Editing a minibinder against an ACB domain-containing protein

The target is an ACB domain-containing protein.

Target sequence: MLESSAKLRIEESFKKAAEEAKSLPSNVTNEDKLILYGLYKQATMGDNTGDRPGVFNQTGRAKHDAWEAQKGKGKDTAMEEYIMKVQTLQEKYAS

Starting binder sequence: YLYLYKYLKKNGHKKYLIKYKEIMELIRKSGGSPAERRKAIAMALAWLAFLVDLEEEDRRKRAQ

Folding the sequences together gives this model.
Amino acid sequence: MLESSAKLRIEESFKKAAEEAKSLPSNVTNEDKLILYGLYKQATMGDNTGDRPGVFNQTGRAKHDAWEAQKGKGKDTAMEEYIMKVQTLQEKYAS
Amino acid sequence: YLYLYKYLKKNGHKKYLIKYKEIMELIRKSGGSPAERRKAIAMALAWLAFLVDLEEEDRRKRAQ
Repeated sequence: MLESSAKLRIEESFKKAAEEAKSLPSNVTNEDKLILYGLYKQATMGDNTGDRPGVFNQTGRAKHDAWEAQKGKGKDTAMEEYIMKVQTLQEKYAS
Repeated sequence: YLYLYKYLKKNGHKKYLIKYKEIMELIRKSGGSPAERRKAIAMALAWLAFLVDLEEEDRRKRAQ
């Protein structure tokens, strides 16, 4: 029960960070955006088990590779890193 | 590229259609080589698709 409550609080913070990510400025680098994507997928789905898309699907390849880069990371760790990354980007681009 | 645009229009994601156009304009103005622009477009569309996924997931959670 306590573990479930702590997990719920982390998930609430993670959901808030995901909502805030929608408002990040367009000039945030694509590299940072894909790091957020990979952390999100790792946090919600765990390790990537899908095949890398073919060369014709460069967008899908970018998504696959970003998720694959986070492979092996625990879901709770990925949630925490996602939260911190969003905060860092918000502060960096707050002007 | 056109496939994501059609999906956004069909599913009523008007604010993301606006973001799509803004991203394409920023890339057009960047002055990079054609290969650099294609890569930037692919990465930017991956991000935009992610934002749409987040919005759809939030709606699904509320329906539960």

Every structure and binding effect described here is a computed prediction, and none has been measured.

The first step is F50W/L51Y, under which binding to the target is predicted to be impaired. Both edits enlarge side chains in the binder's third helix. Neither the starting design nor the variant can be placed reliably on the target, so contacts cannot explain the result. The starting design remains the incumbent, the best design so far.

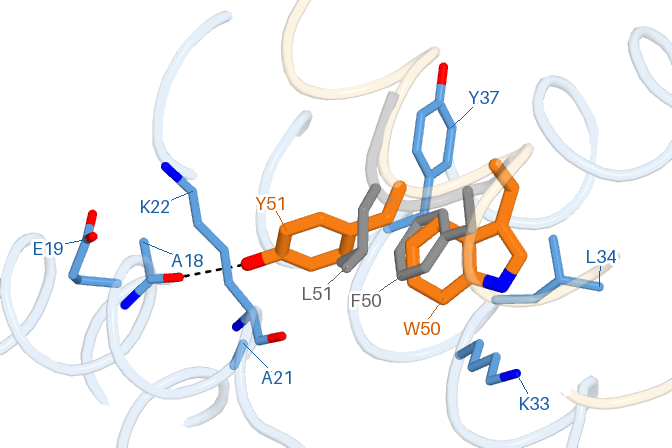
F50W/L51Y, with the old binder laid onto the new pose, old side chains in gray, new ones in orange, and target Ala18, Glu19, Ala21, Lys22, Lys33, Leu34 and Tyr37 in blue. Dashes in these pictures mark polar contacts in a single prediction; the text goes by what most predictions agree on, which may be fewer bonds.

In the model, the next step, M43H/D58K, appears to leave the binder worse at binding the target. On the third helix, a flexible nonpolar side chain becomes a polar ring, and a negative charge turns positive. The binding geometry is still uncertain, neither edit can be singled out, and both are dropped.

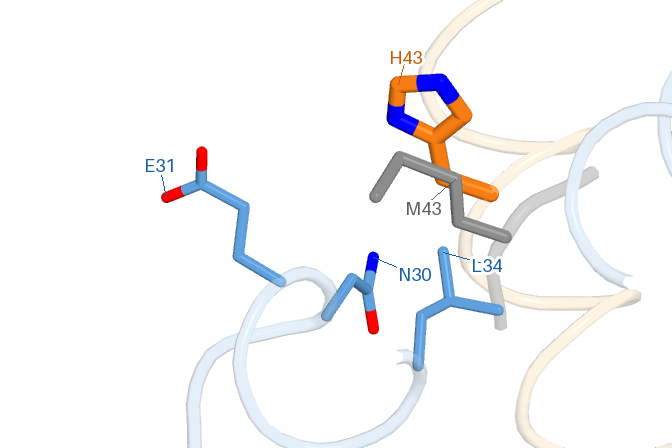
M43H, with target Asn30, Glu31 and Leu34.

The A40N/E57V variant's affinity is estimated to be lower than the incumbent's. The third helix gains an amide and trades an acid for a branched nonpolar group. Asparagine and valine both suit helices less well than the residues they replace, but without a dependable structure of the complex this is only a possible cause. The incumbent stands.

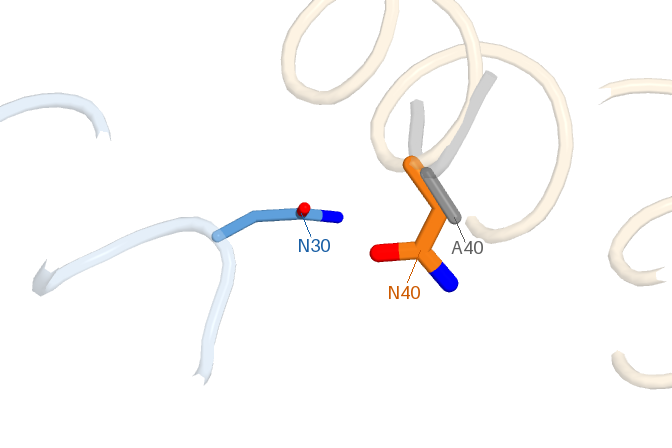
A40N, with target Asn30.

For S30A/D58S, the predicted binding outlook is positive. The binder now takes up a well-defined position on the target. Its Ala30, in the second helix, makes no consistent contact, while Ser58, in the third, hydrogen-bonds to target Glu19 and Lys22. A small neutral hydroxyl may suit this mixed pair of charges better than aspartate or the lysine tried earlier, although the serine's effect is not isolated. Both edits are carried forward.

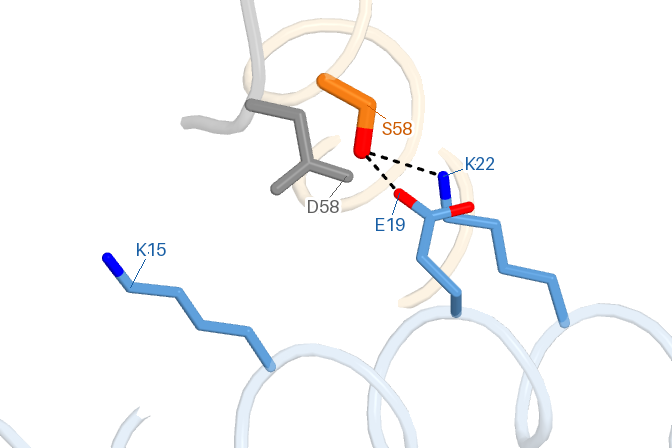
D58S, with target Lys15, Glu19 and Lys22.

Put simply, K15T/W47E is expected to make the binder stick far less tightly. In the incumbent, Lys15 of the second helix only grazes target Lys22 and Ser23, whereas Trp47 of the third lies against target Lys33 and Leu36. The variant no longer has a reliable placement. Replacing a broad ring with a charge beside those hydrocarbon chains is the likelier cause, though the edits are not tested separately. Neither is kept.

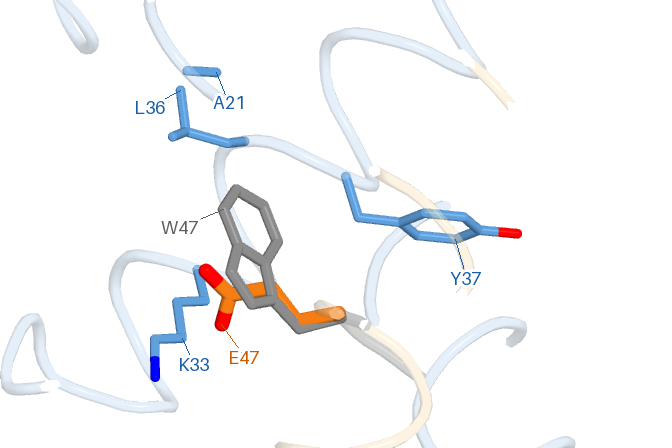
W47E, with the variant laid onto the earlier design's pose beside target Ala21, Lys33, Leu36 and Tyr37.

Under M43A, predicted binding is preserved. Met43, on the binder's third helix, rests against target Asn30 and Leu34, and alanine still touches both. This suggests that the useful packing lies near the backbone and does not need methionine's full length. With no clear gain, the incumbent keeps Met43.

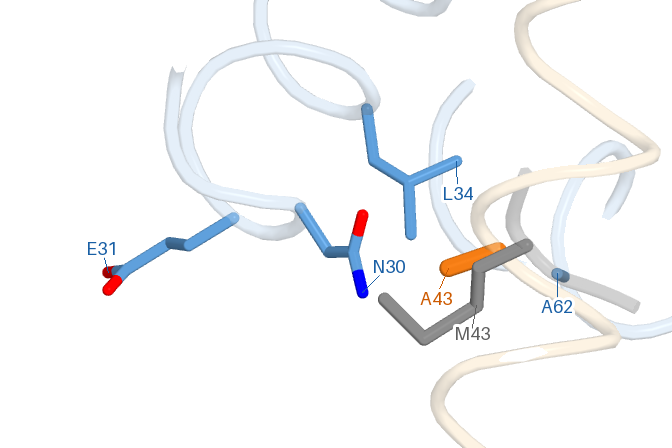
M43A, with target Asn30, Glu31, Leu34 and Ala62.

As modelled, L8M/D53E appears to leave the binder better at binding the target. Position 8 in its first helix stays nonpolar, and position 53 in its third stays acidic. Neither touches the target consistently before or after, so contacts do not account for the gain. Glutamate's greater preference for helices could contribute. The pair joins the incumbent.

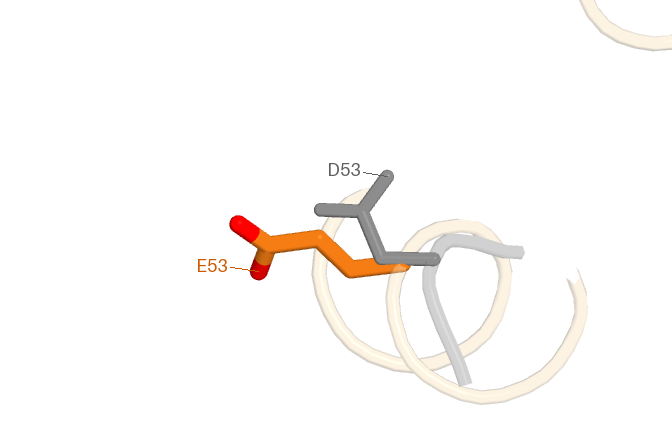
D53E, with no target residue near enough to be drawn.

The affinity of the E22R variant is estimated to fall below the incumbent's. Glu22, in the binder's second helix, hydrogen-bonds to target Ser26 in a loop. Arginine only brushes that serine, and the binder's neighboring Ile23 loses its packing there too. A carboxylate can accept a hydrogen bond that the longer, positive arginine side chain cannot, and this bond may hold the helix against the loop. Glu22 stays.

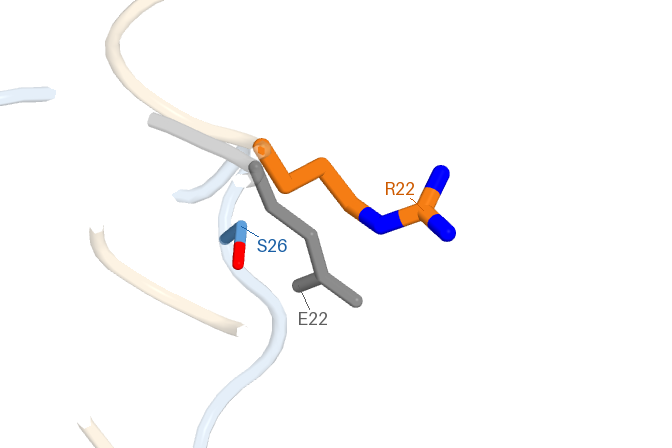
E22R, with target Ser26.

The computed binding outlook for A46L is strongly negative. Ala46, in the binder's third helix, sits against target Lys63, and with leucine there the complex loses its well-defined arrangement. Both side chains are nonpolar, so size is the probable difficulty: where a helix lies close to its partner, there may be room for little more than a methyl group. The edit is discarded.

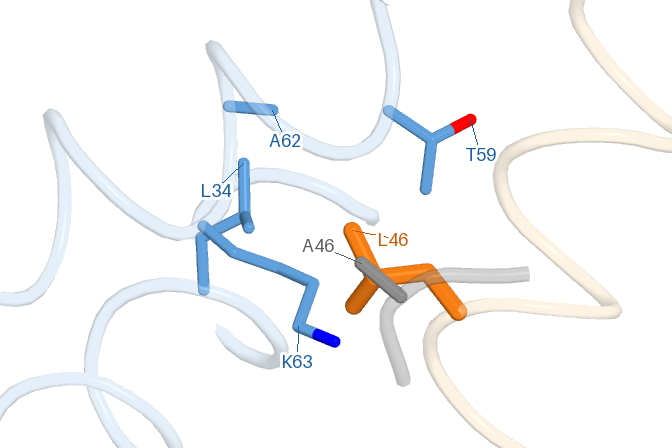
A46L, with target Leu34, Thr59, Ala62 and Lys63.

In plain terms, G32L is predicted to make the binder hold the target more tightly. Position 32 lies in a binder loop, and neither glycine nor leucine makes a lasting target contact, so the interface offers no direct explanation. Leucine allows the backbone fewer conformations and might steady the link between the second and third helices. Leu32 is carried forward.

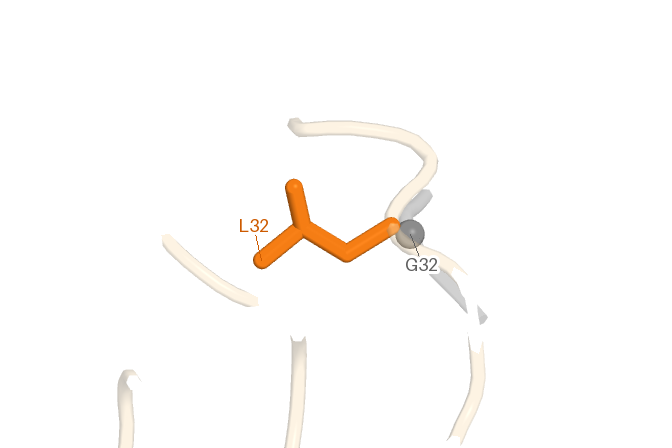
G32L, with no target residue close enough to show.

Binding under A49E is predicted to improve. Ala49, on the binder's third helix, has no regular partner on the target, but glutamate reaches target Lys63 and forms a salt bridge. The gain plausibly comes from engaging that lysine in two ways, with binder Ala46 packed against it and an acid about one helical turn away meeting its charged tip. The variant becomes the incumbent.

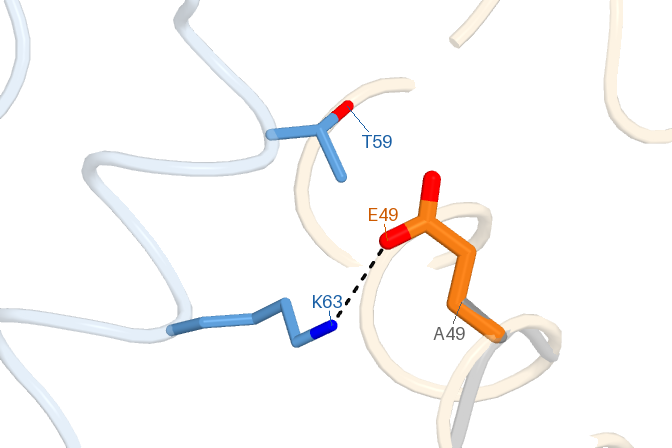
A49E, with target Thr59 and Lys63.

In this model, F50W on its own appears to leave the binder much worse at binding the target. Phe50 of the third helix packs against target Tyr37 and Tyr40. Tryptophan touches these and also target Leu36 and Tyr82. Touching more residues need not mean a better fit, and the larger ring may crowd the site or strain the packing nearby. The loss in the first step, which included this edit, is consistent with that reading. Phe50 is retained.

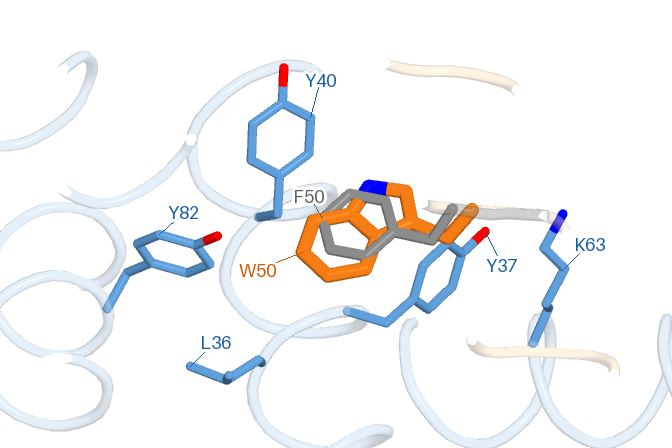
F50W, with target Leu36, Tyr37, Tyr40, Lys63 and Tyr82.

The L2G/Y16L variant's affinity is estimated to be higher than the incumbent's. Binder position 2, in the first helix, has no persistent target contact in either form. In the second helix, Tyr16 just skims target Lys22, and Leu16 gives up that contact. The same lysine also loses its salt bridge to binder Glu55 and its hydrogen bond to binder Ser58. These losses do not explain the improvement, and neither edit can be credited alone. Both are kept.

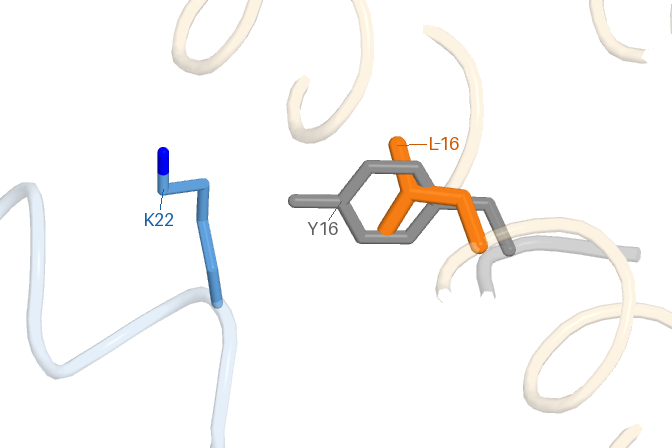
Y16L, with target Lys22.

For E57M, the modelled binding outlook is neutral. Glu57, on the binder's third helix, hydrogen-bonds to target Tyr40, which methionine hardly reaches. Meanwhile, binder Ser58 regains a hydrogen bond to target Glu19. One bond may offset the other, or both may contribute little. The incumbent is unchanged.

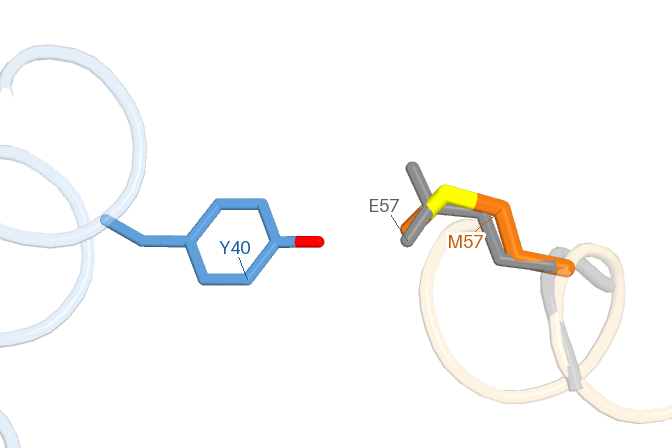
E57M, with target Tyr40.

Simply put, L26F/A42V is expected to loosen the binder's hold. On the second helix, Leu26 lies against target Ser26 and Asn27, while phenylalanine keeps only Asn27. On the third, Ala42 touches target Gln58 and makes a backbone hydrogen bond to target Thr59; valine packs against both but loses the bond. Elsewhere, binder Glu49 gains a hydrogen bond to Thr59 and binder Glu55 a salt bridge to target Lys22, while binder Leu54 comes away from that lysine. Added bulk at either edited site may shift how the binder sits. The pair is dropped.

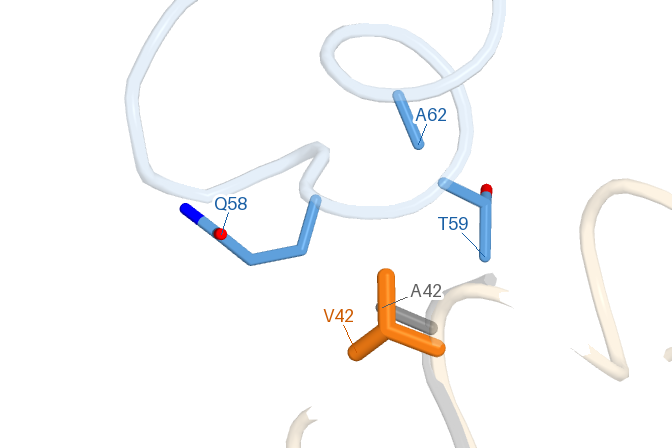
A42V, with target Gln58, Thr59 and Ala62.

Under E25D/E49D, binding is predicted to be preserved. Each edit shortens an acidic binder side chain. Position 25, in the second helix, makes no sustained target contact either way, and Asp49 in the third keeps the salt bridge to target Lys63. Binder Glu55 also picks up a salt bridge to target Lys22. Charge therefore seems to matter more than exact length at position 49. The incumbent keeps both glutamates.

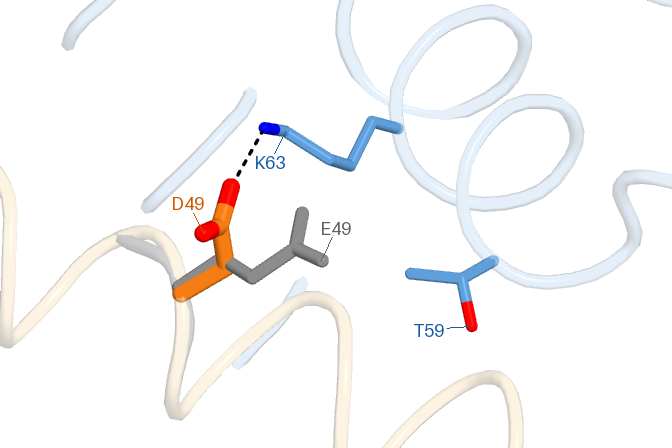
E49D, with target Thr59 and Lys63.

The best design overall is the incumbent carrying L2G/L8M/Y16L/S30A/G32L/A49E/D53E/D58S. It is predicted to bind far better than the starting design, and its interface is modelled with confidence.

Final binder sequence: YGYLYKYMKKNGHKKLLIKYKEIMELIRKAGLSPAERRKAIAMALAWLEFLVELEEESRRKRAQ

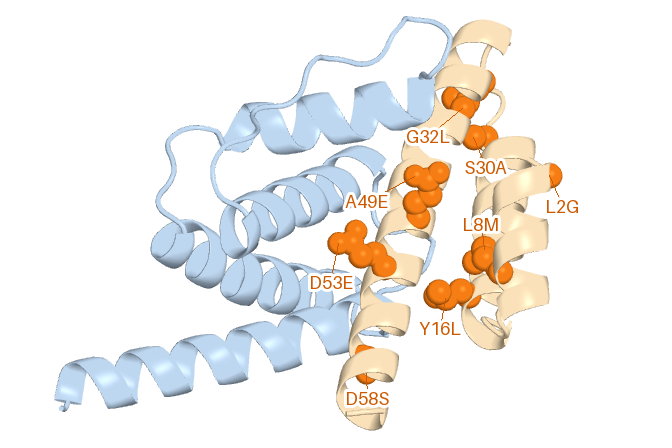
The whole final complex, with the target in pale blue, the binder in pale orange, and side chains that differ from the start as orange spheres.

The predictions favor a binder whose third helix carries most of the interface. At its center are two aromatic side chains, Trp47 against target Lys33 and Leu36, and Phe50 against target Tyr37 and Tyr40. Binder Leu45 extends the nonpolar face to target Thr59, and binder Leu51 and Leu54 extend it to target Lys22. Target Lys63 is best met by a small alanine at binder position 46 and an acid of either length at 49. Alanines at binder positions 40 and 42 make backbone hydrogen bonds to target Asn30 and Thr59, respectively. There is more freedom at binder position 43, which accepts methionine or alanine, and at 57, which accepts glutamate or methionine.

The second helix holds the target loop from Leu24 to Asn27, through hydrogen bonds from binder Lys19 and Glu22 and nonpolar packing from binder Ile23 and Leu26. Away from the contact surface, the predictions prefer leucine to glycine at binder position 32. They argue against arginine at 22 and strongly against leucine at 46 or tryptophan at 50. Less certainly, because the evidence comes from paired edits, they also advise against an acid at binder position 47 and extra bulk at 26 and 42.